# Mutational analysis of a minibinder against a PhoU domain-containing protein

The starting design is a 94-residue helical minibinder that lays its second and third helices against helices of the target, a PhoU domain-containing protein from Bacillaceae. All structures and effects on binding described here come from computation rather than experiment.

Target sequence: MQGEEKLIKALYLCGEDCSSTAIEAFAAANAGEIELAHKKLKEADDSYNCGRAIQLSIIKDTDGKGYREKVLAENYLLLAMNMNNMVREYVRSL

Starting binder sequence: RKFRYLMKKLRKIKKKLEKESGVTGELNKEIDKLEDDFSEFLIDKIERIDDEDDVEDYVKLMRKVRKVFKKLRGGDVDEEDVDELEEDFEKLVD

Predicted starting complex, target first:
């Protein structure tokens, strides 16, 4: 197993953690638990930033196969942060 | 070992923050660099683990590092937070 593949897996895990935590924040806000919602949004930020650190450490692979896997994981992380940002704005509107 | 060196530096910064009423620019740079050093250490470990199933545990530890450093910057970190982080490192990194 290549070390880069383990880092790509870690990127996906960071994105998954970010999006699932943001969904929990959304649910907390709808339940009236605004302080918990903010706490979970901050935790989702932590997951994104962990993913960002990993993304910056990965040596760019020009072979195509590794590049596509990296791009997919990066996009997954980006989409998760977009979800977190949307939930944050929703919670702020309450 | 490098992990223990990182923990010593964390405890030193914690003591500096307890003496000062605010985070100076130089101290903030030390905190940022130390957090980066923790992240780099964990990312390097993820690349070298034998069991891909352990990647998730390392990602969780990266998240805990970020939580501890948020508390450190906010003046909310206590000795238990630092001890728990060290214990989690020992369990996972050996």

On binder helix 2, Ile43, Ile46 and Glu47 gather around target Leu7, and the following loop meets target Lys6. Along helix 3, Val55 and Val59 cover target Ala10, Glu56 touches target Leu13, and Met62 rests on target Cys50 and Ile54. Farther along, binder Arg63, Lys67 and Lys70 form salt bridges with target Asp17, Glu43 and Asp46, respectively. All mutations are in the binder, and each variant is compared with its parent, the best design up to that point.

(1) Ile46Asn/Glu47Gln/Glu56Lys replaces an isoleucine lying against target Lys6, Leu7 and Ala10, a glutamate against target Gly3 and Leu7, and another against target Leu13. The variant's predicted affinity decreases sharply, and no reliable binding pose emerges. Placing polar asparagine in a hydrophobic contact is a plausible cause, although the three mutations cannot be separated.

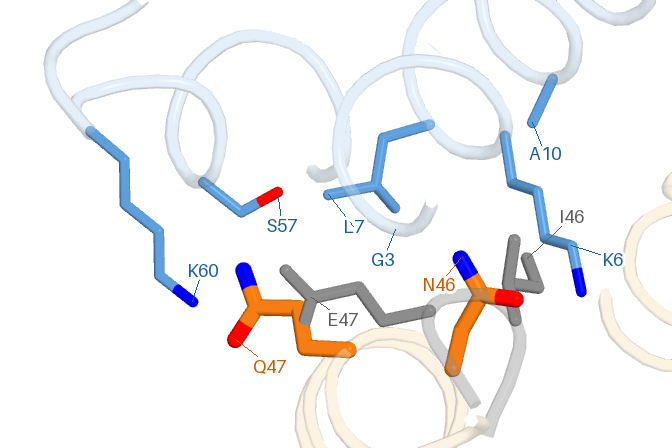
Glu47Gln and Ile46Asn near target Gly3, Lys6, Leu7 and Ala10, with old side chains in gray, new ones in orange and target residues in blue. These views use one predicted model apiece and draw its polar contacts as dashes; the text counts only contacts that most of the models share.

(2) Met62Leu/Lys70Arg changes the methionine on target Cys50 and Ile54 and the lysine that pairs with target Asp46 and hydrogen-bonds to the backbone of target Lys42. The prediction is that binding goes up, and this variant becomes the parent. Leu62 keeps both hydrophobic partners, while Arg70 keeps the salt bridge and lies against target Lys42. Arginine's broad guanidinium group may suit the aspartate better, but neither mutation is tested alone.

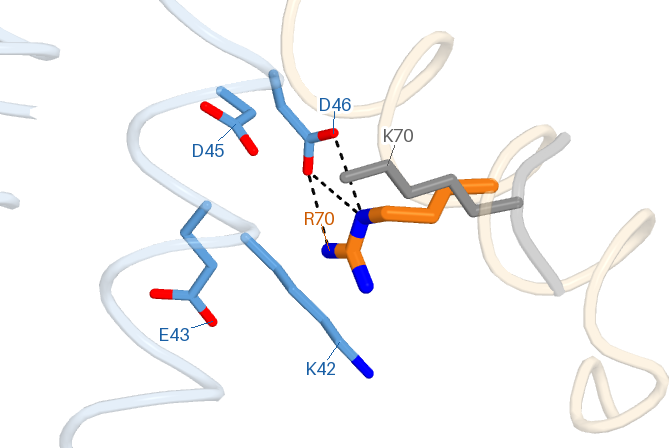
Lys70Arg near target Lys42, Glu43 and Asp46.

(3) Ile46Trp/Arg63Tyr puts aromatic rings in place of the isoleucine on target Lys6, Leu7 and Ala10 and the arginine that pairs with target Asp17 and touches Ser47 and Cys50. Our model suggests that this severely hinders recognition of the target. The binder cannot be placed with confidence. Tryptophan may be too bulky for its site, and tyrosine cannot supply the salt bridge.

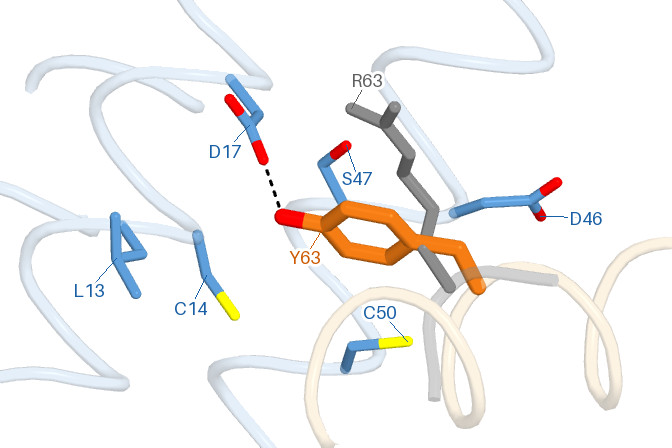
Arg63Tyr near target Asp17, Ser47 and Cys50.

(4) Arg48Met/Val59Ile/Leu62Ala alters an arginine that grazes target Lys6, the valine on target Ala10 and Leu13, and the leucine on target Cys50 and Ile54. These mutations are predicted to render the binder about as potent as before, and they are not retained. Met48 stays peripheral, Ile59 additionally reaches target Cys14, and Ala62 only brushes target Cys50. Added packing at 59 may offset the loss at 62.

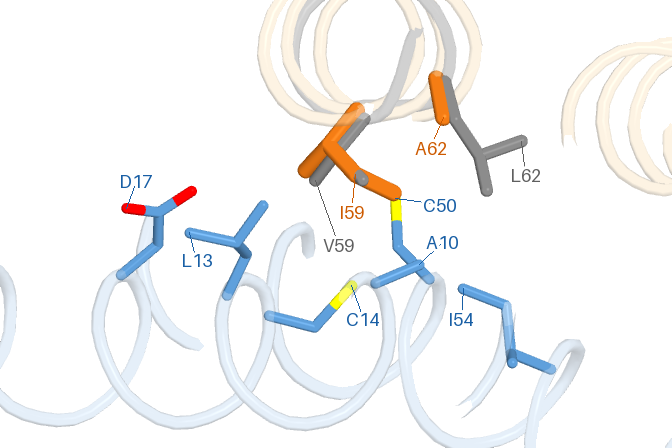
Val59Ile and Leu62Ala near target Ala10, Leu13, Cys14, Cys50 and Ile54.

(5) Glu52Asp/Arg70Pro shortens a glutamate that touches target Met1 and pairs with target Lys9, and replaces the arginine on target Lys42 and Asp46. Computed affinity stands far below that of the parent. Asp52 finds a salt bridge with target Lys6, but Pro70 makes no lasting contact, and binder Arg66 leaves target Asp46 and Asn49. Besides removing a charge pair, proline probably distorts helix 3.

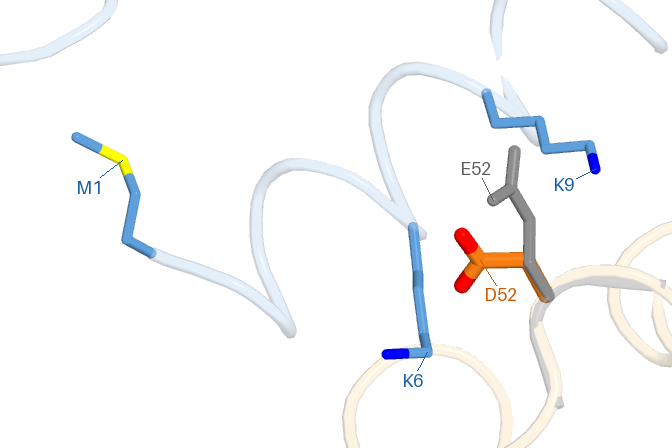
Glu52Asp near target Met1, Lys6 and Lys9.

(6) Ile49Gln/Leu62Lys/Arg70Glu changes the loop residue on target Lys6, the leucine on target Cys50 and Ile54, and the partner of target Asp46. Modelled affinity drops steeply, with no dependable pose. Lys62 would bring a charge onto a hydrophobic patch and Glu70 would face another acid, so either could be responsible.

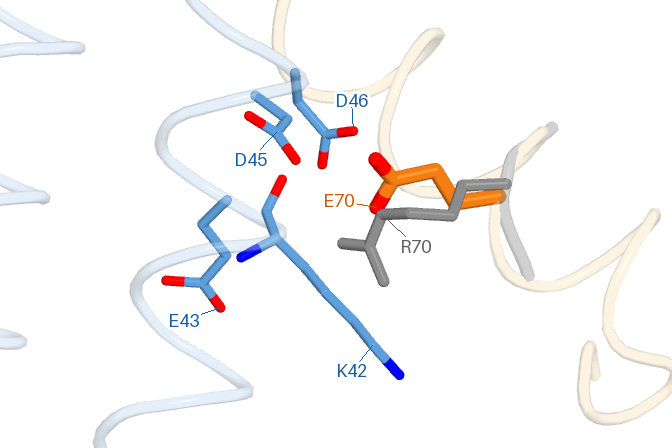
Arg70Glu, laid onto the parent's pose, near target Lys42, Glu43 and Asp46.

(7) Glu47Asp/Val59Ala trims the glutamate on target Gly3 and Leu7 and the valine on target Ala10 and Leu13. Here the model's call is that binding is down. Asp47 keeps both contacts, whereas Ala59 loses both and only skims target Cys50. Lost hydrophobic packing at 59 is the likelier explanation.

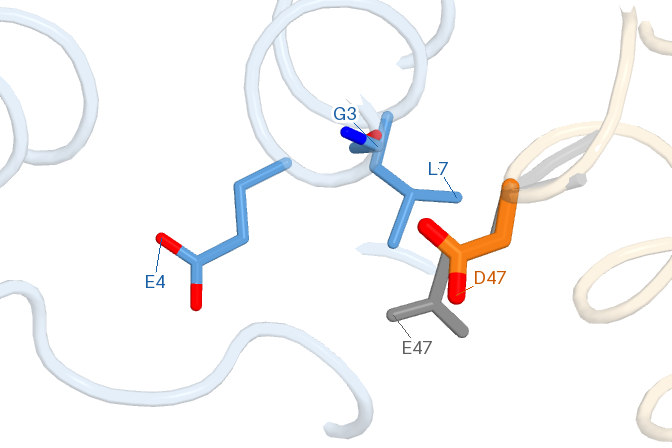
Glu47Asp near target Gly3, Glu4 and Leu7.

(8) Glu47Asp/Val55Asp/Glu56Met again shortens the glutamate on target Gly3 and Leu7, and replaces the valine on target Lys6, Lys9 and Ala10 and the glutamate on target Leu13. The model suggests that recognition is greatly impaired. Asp47 loses target Leu7, and Met56 stays on target Leu13. Asp55 forms salt bridges with both lysines but no longer covers the alanine, suggesting that new charge pairs do not repay the lost nonpolar packing.

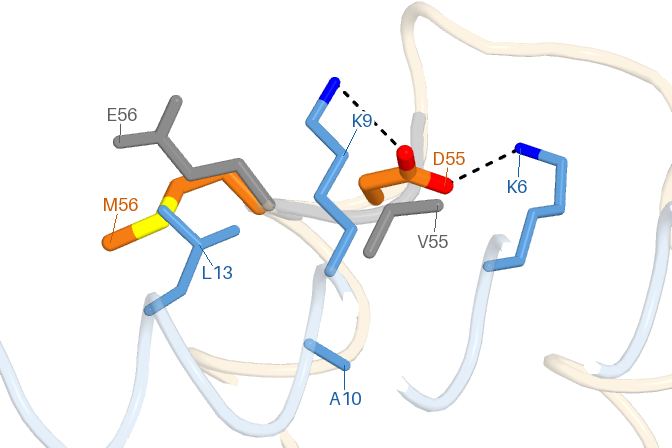
Val55Asp and Glu56Met near target Lys6, Lys9, Ala10 and Leu13.

(9) Arg48Ala/Glu52Ile removes the arginine at the fringe of target Lys6 and the glutamate paired with target Lys9. This leaves the binder neither more nor less potent in the prediction, and the parent is kept. Ala48 has no stable contact, while Ile52 lies against target Glu5, Lys6 and Lys9 and preserves the backbone hydrogen bond to the last. Binder Asp53 takes over the salt bridge, which may explain the tolerance.

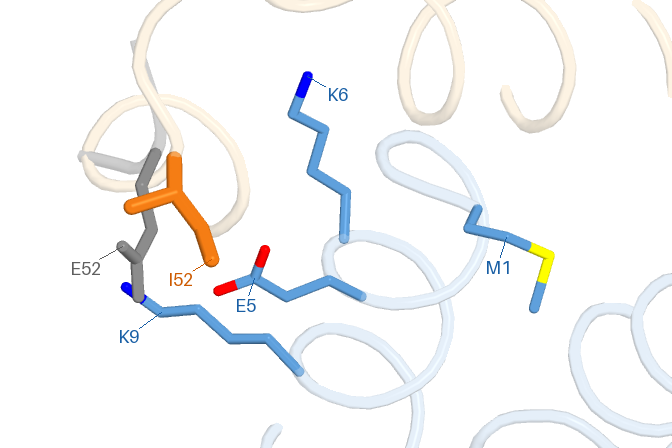
Glu52Ile near target Met1, Glu5, Lys6 and Lys9.

(10) Glu35Lys/Glu56Phe replaces one glutamate with no persistent target contact and another that rests on target Leu13. Predicted affinity falls far below the parent's, and the model settles on no trustworthy pose. The ring may fit poorly, or the shift in charge may matter, but the contacts do not establish a cause.

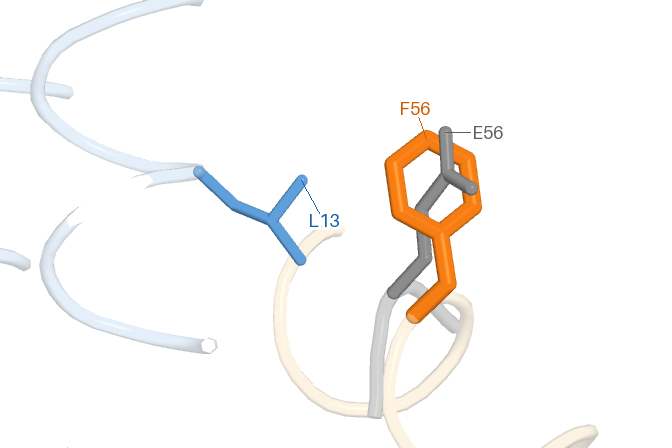
Glu56Phe, laid onto the parent's pose, beside target Leu13.

(11) Leu62Ile/Arg70Gln changes the leucine on target Cys50 and Ile54 and the arginine paired with target Asp46. The variant's computed affinity decreases greatly. Ile62 loses target Ile54, and Gln70 hydrogen-bonds to target Lys42 and Asp46 without a salt bridge. A neutral amide may be a poor substitute for the charge, and β-branching at 62 may limit reach.

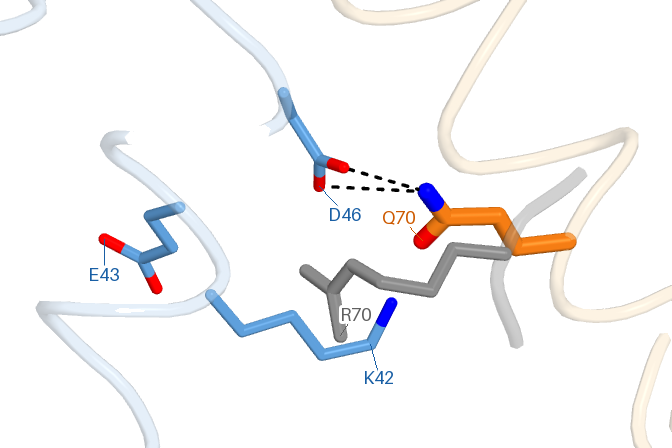
Arg70Gln near target Lys42, Glu43 and Asp46.

(12) Ile46Leu/Arg66Ala alters the isoleucine on target Lys6, Leu7 and Ala10 and the arginine lying across target Asp46, Asn49 and Cys50. Predicted binding is essentially flat, and neither mutation is kept. Leu46 retains only target Leu7 and Ala66 only target Asp46. New contacts of binder Ile43 and Arg63 with those two residues, respectively, may compensate.

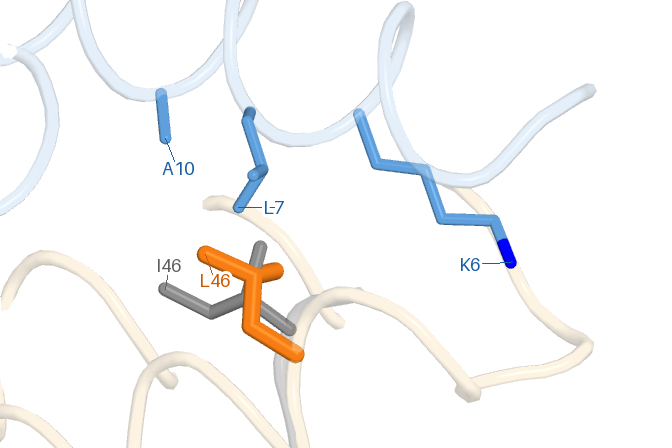
Ile46Leu near target Lys6, Leu7 and Ala10.

(13) Glu56Asn/Val59Leu/Leu62Val changes both residues that touch target Leu13, along with the leucine on target Cys50 and Ile54. Our model indicates much poorer recognition. Leu59 adds target Cys14, but Asn56 disengages and Val62 misses target Ile54. Binder Ile46, Val55 and Arg66 each lose a contact too, suggesting that the combination loosens the fit along much of the interface.

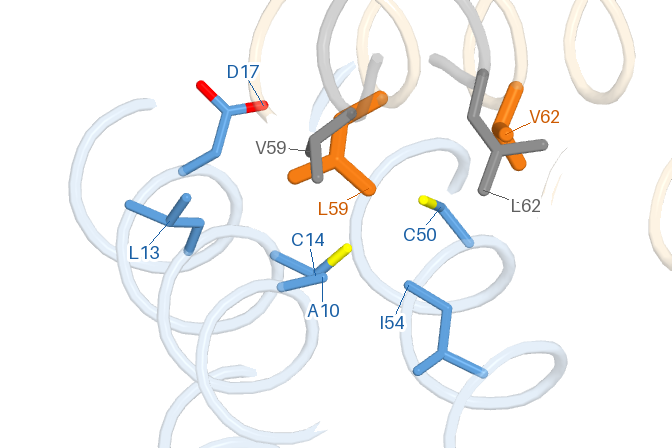
Val59Leu and Leu62Val near target Ala10, Leu13, Cys14, Cys50 and Ile54.

(14) Glu47Ile/Glu52Ala/Val55Glu replaces the glutamate on target Gly3 and Leu7, the glutamate paired with target Lys9, and the valine on target Lys6, Lys9 and Ala10. The mutations are expected to render the binder less potent. Ile47 keeps its partners, and Ala52 hardly reaches target Lys9. Glu55 stays on both lysines but trades packing against target Ala10 for a hydrogen bond to its backbone. As in variant 8, an acid at 55 seems ill suited to this nonpolar spot.

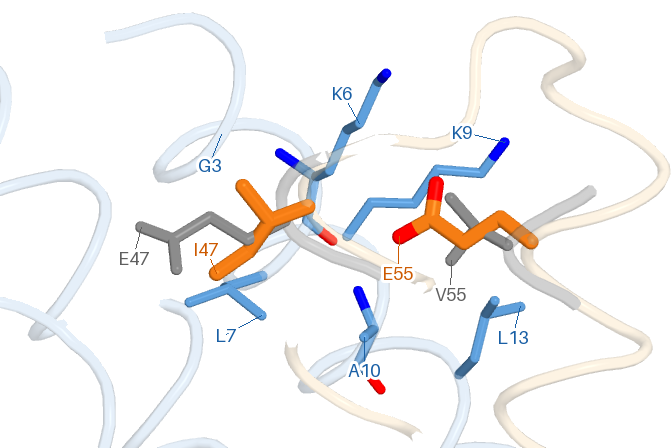
Val55Glu and Glu47Ile near target Gly3, Lys6, Leu7, Lys9 and Ala10.

(15) Glu52Val/Arg66Trp substitutes hydrophobic residues for the partner of target Lys9 and the arginine on target Asp46, Asn49 and Cys50. Modelled affinity stands roughly level with that of the parent, which is retained. Val52 still touches target Lys9, and Trp66 covers target Asn49, Cys50 and Ala53. Together with variants 9 and 12, this suggests that neither position requires a charge.

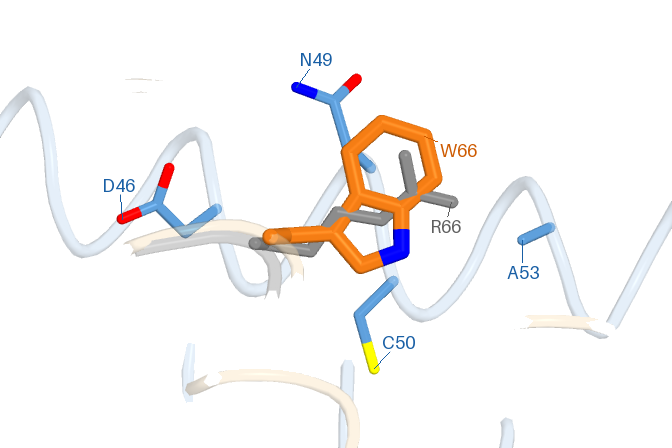
Arg66Trp near target Asp46, Asn49, Cys50 and Ala53.

(16) Leu62Met/Arg63Lys/Lys67Arg returns methionine to the site on target Cys50 and Ile54, and changes the arginine paired with target Asp17 and a lysine in marginal contact with target Glu43 and Asp46. Predicted affinity increases, and this variant becomes the parent. Met62 holds both partners, Lys63 keeps the salt bridge and touches target Glu43, and Arg67 only grazes target Asp46. Binder Ile43 gains target Leu7 and Ser57, although Ile46 loses target Ala10. Flexible methionine may let the helices seat better, but no single mutation can be credited.

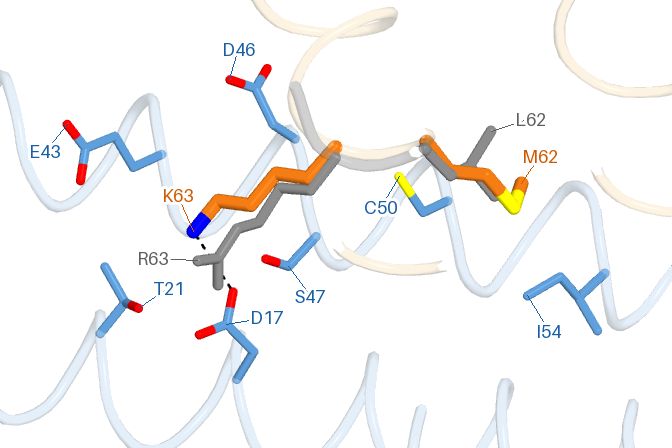
Arg63Lys and Leu62Met near target Asp17, Glu43, Cys50 and Ile54.

(17) Met62Leu/Val93Ala changes the methionine on target Cys50 and Ile54 and a helix 4 valine with no sustained target contact. The computed call is that binding is down. Leu62 touches the same two residues and Ala93 none, while binder Ile49 loses its packing against target Lys6 and Ile46 regains target Ala10. These contacts explain little. A preference for methionine would agree with variant 16 and point to Arg70 for the gain in variant 2, but Ala93 could instead affect the binder's fold.

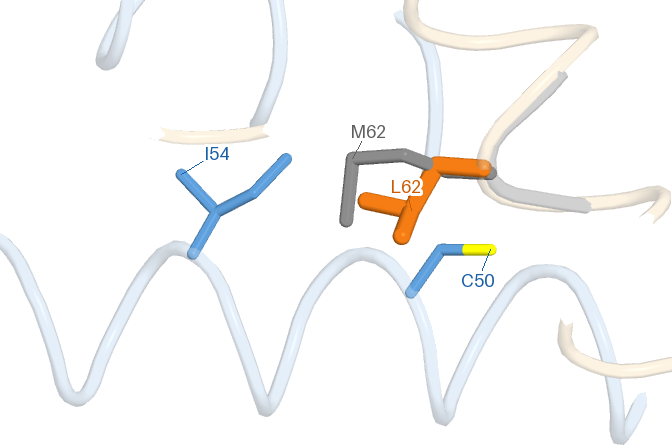
Met62Leu near target Cys50 and Ile54.

(18) Ile49Ala/Asp57Lys truncates the loop residue on target Lys6 and reverses a charge that has no regular target partner. Our model suggests little effect on recognition, and the parent stands. Ala49 gives up the packing but keeps the backbone hydrogen bond to target Lys6, and Lys57 remains unengaged. The isoleucine side chain at 49 therefore appears dispensable.

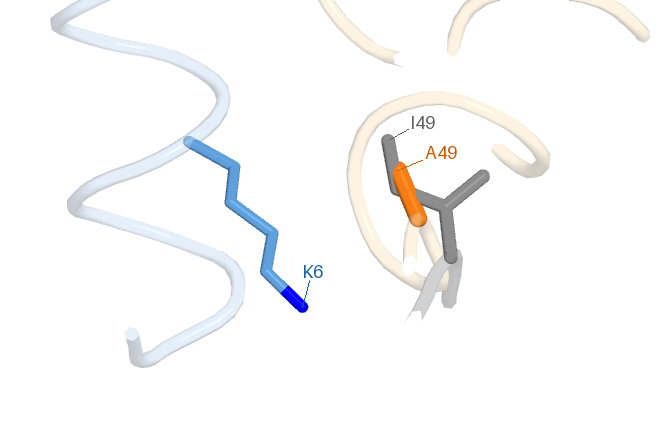
Ile49Ala beside target Lys6.

The best design overall is variant 16, which differs from the start by Arg63Lys/Lys67Arg/Lys70Arg. Its interface is modelled with confidence, and its predicted binding is far better than that of the starting design.

Final binder sequence: RKFRYLMKKLRKIKKKLEKESGVTGELNKEIDKLEDDFSEFLIDKIERIDDEDDVEDYVKLMKKVRRVFRKLRGGDVDEEDVDELEEDFEKLVD

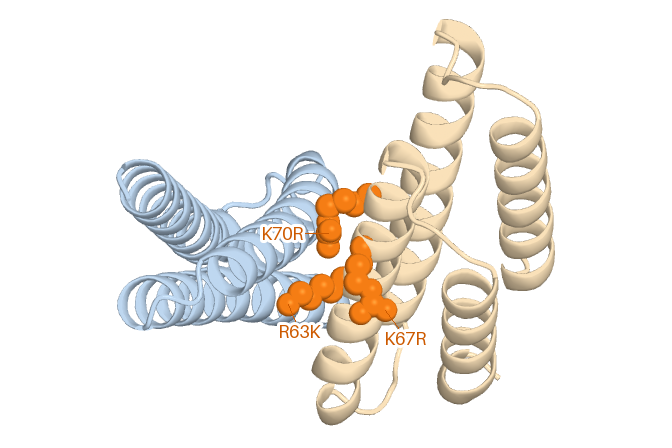
The final complex, with the target in pale blue, the binder in pale orange and side chains that differ from the start as orange spheres.

Against this target, the predictions favor a nonpolar core bordered by basic side chains, with the caveat that every variant combines mutations. Binder Ile43 and an aliphatic residue at 46 cover target Leu7, while Val55 and a valine or isoleucine at 59 cover target Ala10. At 62, methionine appears best for spanning target Cys50 and Ile54. Lysine or arginine at 63 pairs with target Asp17, and arginine at 70 with target Asp46. Glu56, on target Leu13, is safest left alone, since every variant that changes it fares far worse. Binder positions 48, 49, 52, 57 and 66 appear more permissive. The predictions disfavor designs with asparagine or tryptophan at 46, an acid at 55, alanine at 59, a charged or β-branched residue at 62, or no positive charge at 63 or 70.